Side-chain changes in a minibinder against 3-hydroxyacyl-[acyl-carrier-protein] dehydratase from Bacillota

The target is a 3-hydroxyacyl-[acyl-carrier-protein] dehydratase from Bacillota; the chain shown may be one domain of it.

Target sequence: MLDITEIKKVLPHRFPFLLIDRVLEIEEGKKVVAIKNITVNEVFSQEYYGGLYPMQGVLQVEAMAQTAAFLILNAEENKGQLAYFSNIEHVRFRTPALAGDQLRIEVELIRLRARAGKFKGCCYIGEQKTCEATFSCMLAPDQAASFL

Starting binder sequence: DKVEELKKKLEELEKRIREKAKDKKNYDKVIEDLKELLLTFDKLRIATGGEEIEIEDSDKGPFSVLRQVFNKNIKKKGLFKPENQ

In silico complex, binder last:
Amino acid sequence: MLDITEIKKVLPHRFPFLLIDRVLEIEEGKKVVAIKNITVNEVFSQEYYGGLYPMQGVLQVEAMAQTAAFLILNAEENKGQLAYFSNIEHVRFRTPALAGDQLRIEVELIRLRARAGKFKGCCYIGEQKTCEATFSCMLAPDQAASFL
Amino acid sequence: DKVEELKKKLEELEKRIREKAKDKKNYDKVIEDLKELLLTFDKLRIATGGEEIEIEDSDKGPFSVLRQVFNKNIKKKGLFKPENQ
Repeated sequence: MLDITEIKKVLPHRFPFLLIDRVLEIEEGKKVVAIKNITVNEVFSQEYYGGLYPMQGVLQVEAMAQTAAFLILNAEENKGQLAYFSNIEHVRFRTPALAGDQLRIEVELIRLRARAGKFKGCCYIGEQKTCEATFSCMLAPDQAASFL
Repeated sequence: DKVEELKKKLEELEKRIREKAKDKKNYDKVIEDLKELLLTFDKLRIATGGEEIEIEDSDKGPFSVLRQVFNKNIKKKGLFKPENQ
């Protein structure tokens, strides 16, 4: 189990872009489980439809990618590199995740190549899926971050 | 149609975010555009019937711009660059 202090040693993200609060388990080369506590006091929190405050589905996909980093950056040679989406497939938004919920984020490694990983991610509130996606991330030196 | 209008808005927001993100002075403006991007995705889902939808994206789409802004935050604030090295 990793708390936020330990997560910040692995992930470069900081407020308001760090989207996971705790890593519950890491099965190296296989699976990571993390959580996000959804609140009304986040930068991206916005009132929807009669007073609801959801974590937007697109942010749940980003949270999956941040969780997947613990399957990539644990490899000795991959630390210090940047990961970016190369492909996102089969993104499905299901039950909404709302302020007051604890989102459970589960990411499994499908395939790891030299500079790319393919993952399957699912987010849950209890037993209900809120979001799922299949995605690929590529590792690159800092120059990949410069194409903005 | 509403769906096509929202898709066009996503493309405009993606371009606007990428341009503004080139200058660290635009941090607050980029945050506001990201909020609008996130809301526009949800409006698109609702406009398609409020059902489960499947979306695919690439390294140049709105998911990519989201991730790039997230990565730029660490460089913009200097959290990983000690000021006194």

Every structure and every ranking below is computed by structure prediction; none has been measured.

The first candidate is compared with the starting design, which serves as the reference, and carries F63->W. F63 sits on the binder's third helix and packs on the target's V58, V61 and I88, a hydrophobic patch. The candidate ranks lower, so the starting design remains the reference. W63 has no reliable placement in the model, which leaves no new contacts to read. Tryptophan is also hydrophobic but larger, so the patch may lack room for it.

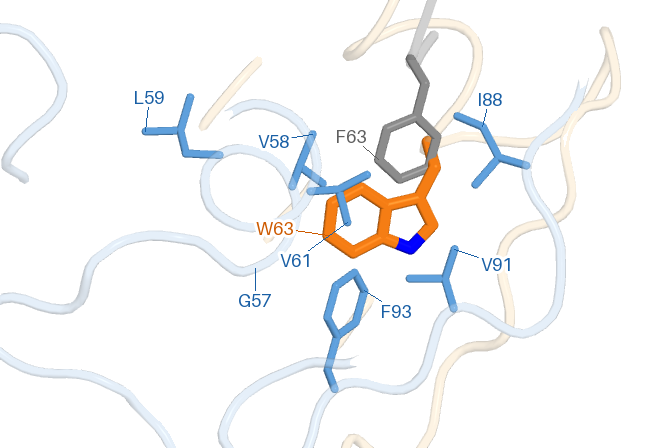
F63->W laid onto the earlier design's pose, with the old side chain gray, the new one orange and the target's G57, V58, L59, V61, I88, V91 and F93 blue. Only one of the repeated predictions is pictured each time, with dashes for its possible hydrogen bonds; some don't hold up in repeat predictions, and the text doesn't count them.

The next candidate combines Y27->K on the second helix with F70->K on the third. Y27 only grazes the target's P16, while F70 packs on the target's F17 and E62. This candidate falls far below the reference, which is unchanged. Neither lysine is placed dependably. Two aromatic rings give way to charged chains near P16 and F17, a plausible cost, though nothing separates the two mutations.

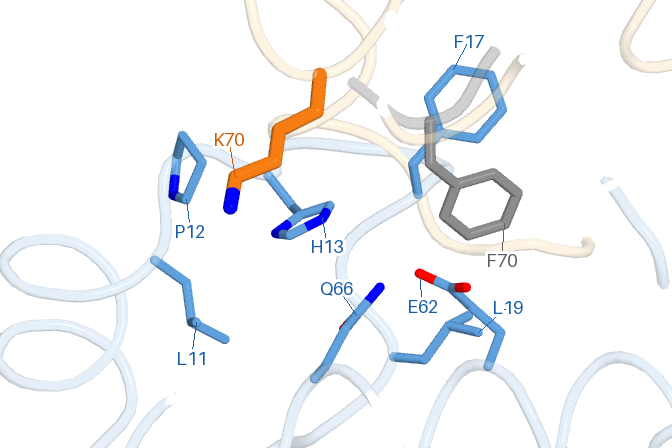
F70->K laid onto the earlier design's pose, near the target's L11, P12, H13, F17, L19, E62 and Q66.

D57->S changes the loop between the binder's strand and its third helix. The backbone of D57 hydrogen-bonds with the backbone of the target's I88, and its side chain has no listed partner. The candidate ranks far higher and becomes the reference. S57 lightly touches the target's S86 and N87, without the earlier backbone bond. Elsewhere, D42 now packs on the target's Q56 and hydrogen-bonds through its side chain to the backbone of G57, and P62 packs on V58. Removing an unpaired negative charge may help, but the contacts at position 57 do not explain so large a gain.

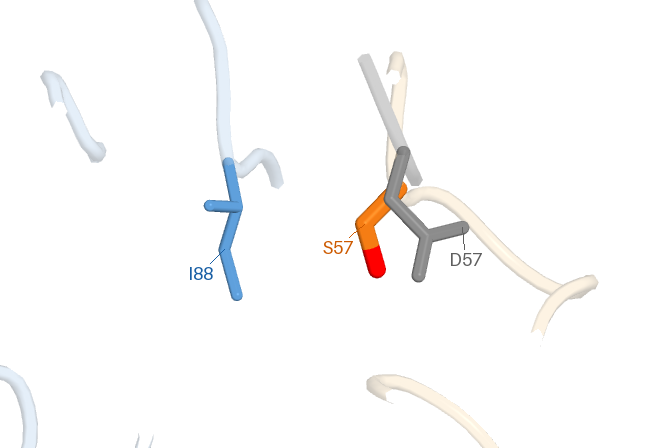
D57->S beside the target's I88.

R67->N comes next, on the third helix. In the reference, R67 forms a salt bridge with the target's E62 and packs on F85. The candidate ranks lower and is set aside. N67 packs on the target's Y84 and F85, and its side chain hydrogen-bonds to the backbone of F85. F70 gains packing on L59, but D42 loses its bond to G57 and L66 its packing on L59. Asparagine is neutral and cannot pair with the charge of E62, which probably matters.

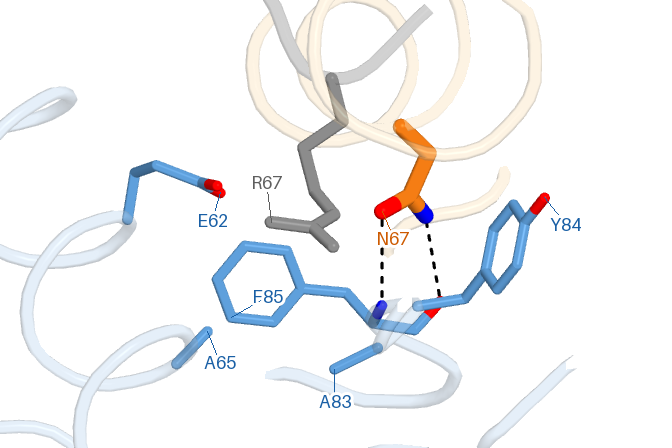
R67->N with the target's E62, A65, A83, Y84 and F85.

The same position is tested with R67->F, with the same salt bridge to the target's E62 and packing on F85 at stake. Again the candidate ranks lower, and the reference stands. F67 packs on E62 and F85, and F70 gains L59, but the pose shifts: D42 loses both Q56 and G57, and P62 leaves V58. As with asparagine, no positive charge is left to answer E62, a likely part of the cost.

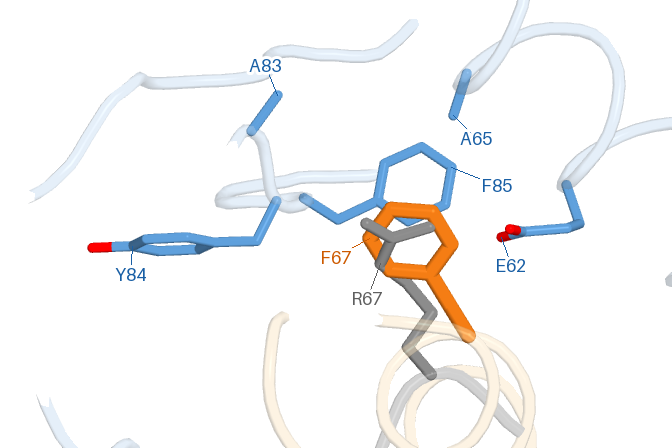
R67->F with the target's E62, A65, A83, Y84 and F85.

S58->A alters the loop residue next to S57. S58 merely skims the target's S86 and N87. The candidate ranks level with the reference, which is kept. A58 packs on S86 and forms a backbone-to-backbone hydrogen bond with it, while the binder's Y27 now packs on the target's F17. The serine hydroxyl seems to matter little here.

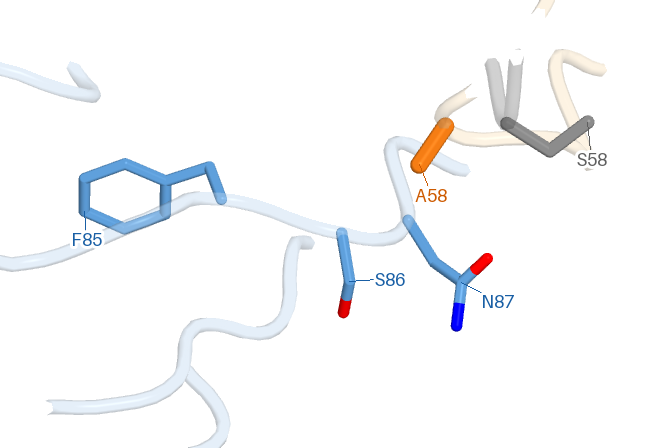
S58->A with the target's F85, S86 and N87.

F70->Y returns to the third helix, where F70 in the reference packs on the target's F17, F44 and E62. This candidate ranks lower and is not carried forward. Y70 keeps F17 and E62 but exchanges F44 for H13. K75 gains packing on the target's L82, and I31 loses F17. The contacts do not clearly show why one added hydroxyl should cost rank.

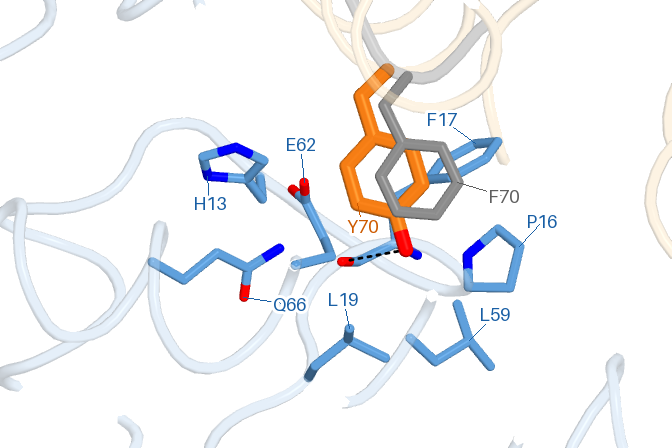
F70->Y with the target's H13, P16, F17, L19, L59, E62 and Q66.

A further candidate pairs Y27->W with F70->Q. Y27 lightly touches the target's P16 and F17; F70 packs on F17, F44 and E62. The pair ranks higher and becomes the reference, now carrying S57, W27 and Q70. W27 has no steady contact with the target. Q70 packs on H13 and F17 and hydrogen-bonds to E62 and Q66. L39 gains packing on Q46 and L66 moves from L59 to F17, while I31 loses F44 and K35 loses its backbone bond to Q46. A neutral polar chain plausibly suits a site lined by both F17 and polar residues, but the share owed to W27 is unknown.

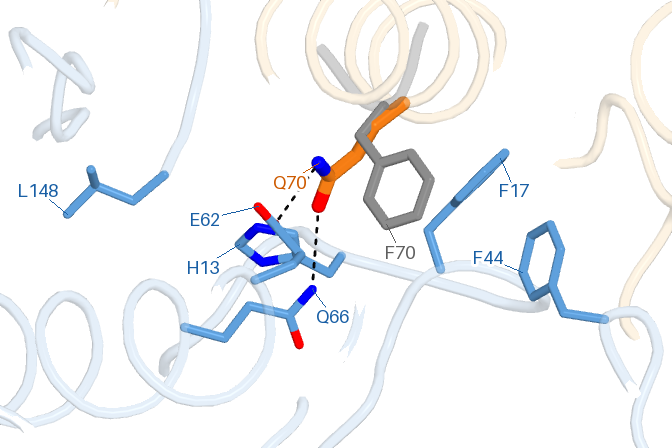
F70->Q with the target's H13, F17, F44, E62, Q66 and L148.

I55->A, on the binder's strand, is joined by Q70->K. I55 packs on the target's I88 and shares a backbone-to-backbone hydrogen bond with it; Q70 has the contacts just described. The candidate ranks far lower, leaving the reference in place. A55 still packs on I88 but without the backbone bond. K70 packs on H13, F17 and E62 and forms a salt bridge with E62, yet the pose shifts and P62 leaves V58. Alanine offers I88 less hydrophobic surface, one possible cost, but the two mutations are not separated.

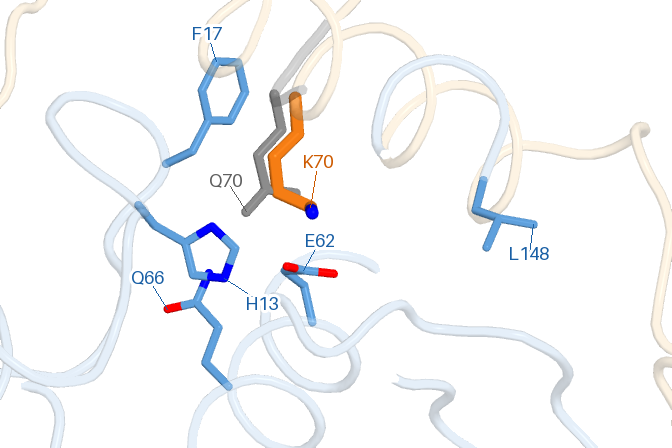
Q70->K with the target's H13, F17, E62, Q66 and L148.

E51->I, in the loop before the strand, is combined with F63->I. The backbone of E51 hydrogen-bonds with the backbone of the target's F93, and F63 packs on V58, V61 and I88. The result is a far lower rank and no change of reference. Neither isoleucine settles into a trustworthy position. Isoleucine is hydrophobic but smaller than phenylalanine and has no ring, so it may fill the patch poorly; E51->I may also contribute.

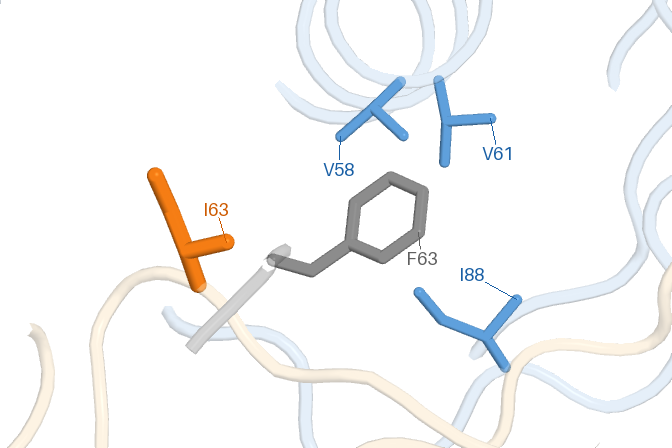
F63->I with the target's V58, V61 and I88.

Q68->K and I74->L both fall on the third helix. Q68 has no steady partner on the target, and I74 packs on the target's P12 and F147. Rank is essentially unchanged, and the reference is retained. K68 brushes L148, L74 packs on P12 and H13, and E52 gains a hydrogen bond to H90. Isoleucine and leucine are alike in size and polarity, so a small effect is unsurprising.

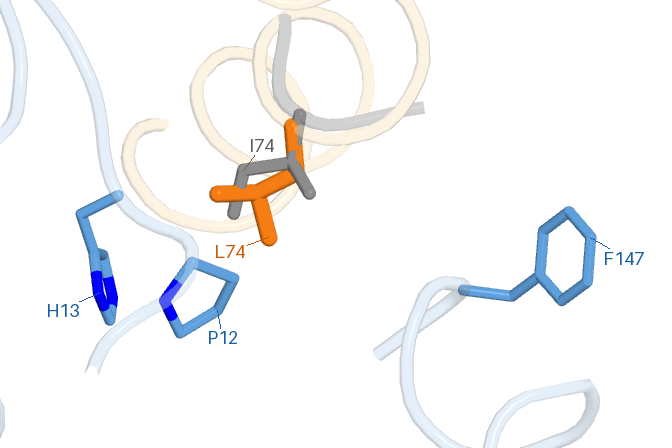
I74->L with the target's P12, H13 and F147.

L66->I is a single mutation on the third helix, where L66 packs on the target's F17 and E62. It drops the candidate far down the ranking, and the reference holds. I66 makes only light contact with F17, V58 and L59, and the pose shifts. K35 regains its backbone bond to Q46, D42 packs on Y48, and the side chain of R67 bonds to the backbone of A83, evidently without making up the loss. The two residues are equal in size and similarly hydrophobic, so side-chain shape may be what counts.

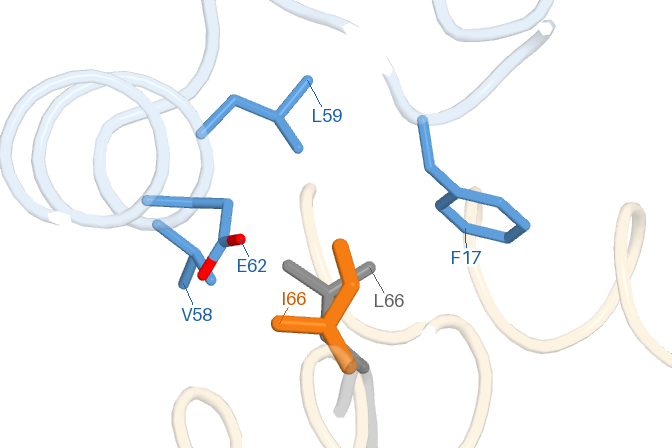
L66->I with the target's F17, V58, L59 and E62.

Four mutations arrive together: R45->S on the second helix, N71->I and I74->L on the third, and F80->L in the loop after it. R45 packs on the target's F93, N71 on F147, and I74 on P12 and F147; F80 has no steady contact. The candidate ranks higher and becomes the reference. S45 still packs on F93, I71 skims L82, L74 packs on P12 and R14, and L80 remains without a steady partner. The pose shifts: D42 hydrogen-bonds to Y48, S57 packs on I88 and F63 on F85, while E51 loses its backbone bond to F93 and Q70 its bond to Q66. The contacts single out no one mutation as the cause.

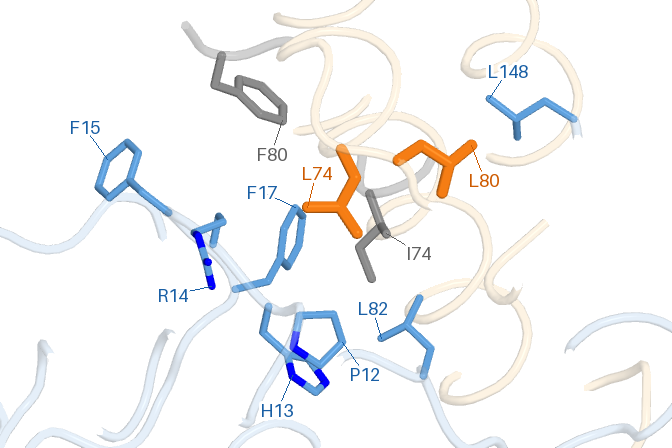
I74->L and F80->L with the target's P12, H13, R14, F15, F17, L82 and L148.

Another four-part candidate carries E52->H, S57->W, P62->M and Q70->T. E52 hydrogen-bonds to and packs on the target's H90. S57 packs on F85 and I88, and its side chain bonds to the backbone of F85. P62 packs on V58, and Q70 packs on F17 and hydrogen-bonds to E62. The candidate ranks far lower, and the reference is untouched. None of the new side chains has a dependable placement. Tryptophan is much bulkier than serine, a likely burden at 57, but the four effects cannot be divided.

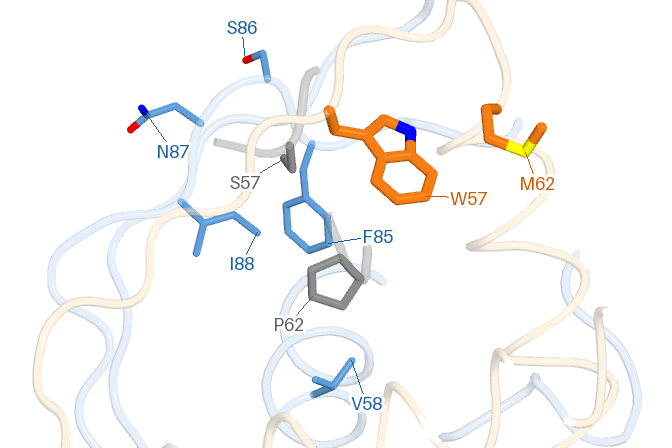
S57->W and P62->M laid onto the earlier design's pose, with the target's V58, F85, S86, N87 and I88.

F63->K tests the third helix alone. F63 now packs on the target's V58, V61, F85 and I88. The candidate ranks far lower and is dropped. K63 finds no credible position. With no other mutation present, the fall belongs to this one, and a positive charge facing a hydrophobic patch is the likely reason.

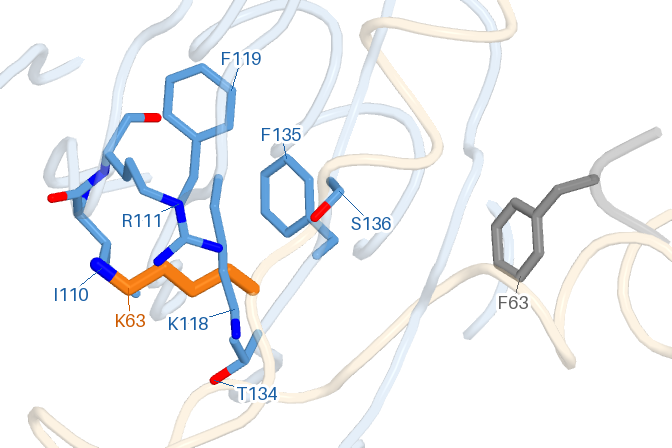
F63->K laid onto the earlier design's pose, with the target's I110, R111, K118, F119, T134, F135 and S136.

V69->I and L74->I, on the third helix, are combined with K81->E and N84->Y in the loop beyond it. V69 packs on the target's F17, L74 on P12 and R14, and K81 barely reaches G80. N84 packs on Q81 and L82, and its side chain hydrogen-bonds to the backbone of G80 and L82. The candidate ranks lower, so nothing is carried over. I69 keeps F17 and I74 packs on P12 and L82, but E81 and the binder's new Y84 hold no steady contact. The side chain of K35 gains a bond to the backbone of V43. Losing the polar contacts of N84 may contribute, though it is not tested alone.

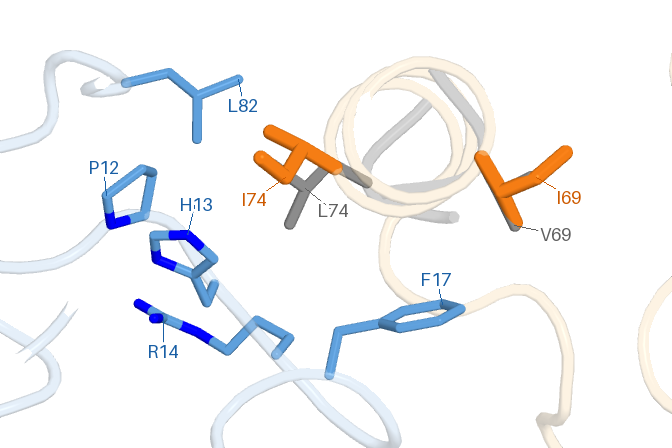
L74->I and V69->I with the target's P12, H13, R14, F17 and L82.

R67->F is tried again in the changed background. Here R67 packs on the target's Y84 and no longer forms a salt bridge with E62. This time the candidate ranks about equal, and the reference stays. F67 packs on L82, A83 and Y84. I71 gains Q143, the backbone of L79 bonds with that of S146, and L74 swaps P12 for L82, while N84 loses its bond to G80 and its packing on Q81. With no charge pair to give up, the exchange probably costs less.

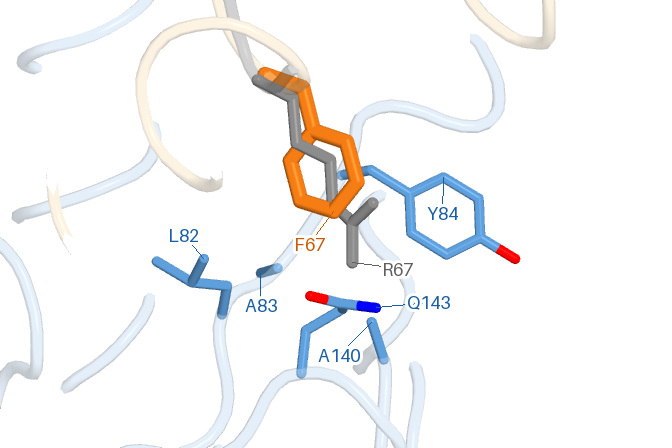
R67->F with the target's L82, A83, Y84, A140 and Q143.

L74->F enlarges a third-helix side chain that packs on the target's P12 and R14. The candidate ranks lower, and the reference is kept. F74 packs on P12, H13 and L82, and L79 gains R14. However, L34 loses F17, and N84 loses its bond to G80 and its packing on Q81. The bulk of the ring may come at the expense of its neighbors.

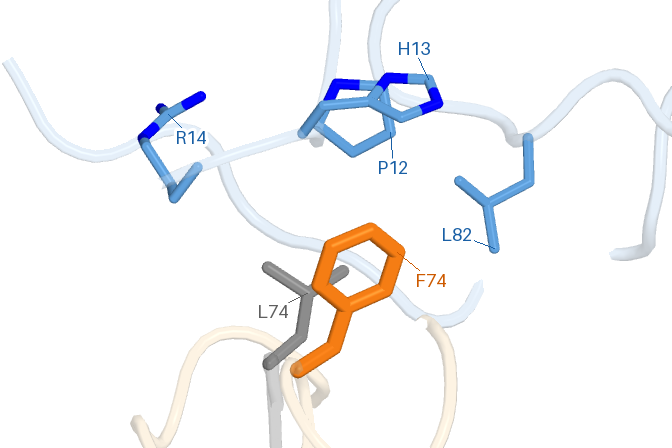
L74->F with the target's P12, H13, R14 and L82.

The best design overall is the last reference, which carries Y27->W, R45->S, D57->S, F70->Q, N71->I, I74->L and F80->L. It ranks far higher than the starting design, and its interface is modelled with confidence.

Final binder sequence: DKVEELKKKLEELEKRIREKAKDKKNWDKVIEDLKELLLTFDKLSIATGGEEIEIESSDKGPFSVLRQVQIKNLKKKGLLKPENQ

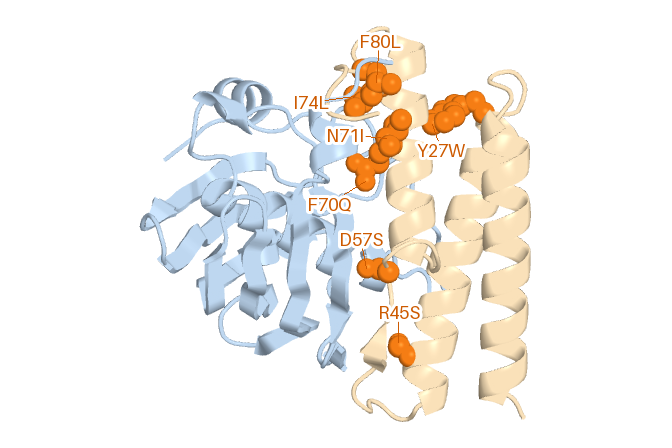
The whole final complex, with the target pale blue, the binder pale orange and the side chains that differ from the start shown as orange spheres.

The predictions favor a hydrophobic core on this target. F63 belongs against V58, V61, F85 and I88: lysine alone ranks far lower, tryptophan lower, and isoleucine far lower in company with E51->I. L66 should stay leucine, since even isoleucine ranks far lower. On the second helix, L34 and L38 pack on F44, and L38 also reaches V58 and L59; neither is varied here.

Around that core, polarity needs placing with care. Position 70, beside F17 and E62, favors neutral glutamine, though its gain came with Y27->W; tyrosine alone ranks lower, and lysine and threonine appear only in poorly ranked combinations. Position 57 favors small, uncharged serine over aspartate, and tryptophan there failed only as part of a group. An arginine at 67 is worth keeping where it pairs with E62, and is replaceable where it does not. Position 74 suits leucine better than phenylalanine, while its comparison with isoleucine is always mixed with other changes. N84 offers polar contacts to the backbone of G80 and L82 that seem worth preserving, though the evidence is indirect. What to avoid, above all, is charge or ill-fitting bulk against the hydrophobic patch.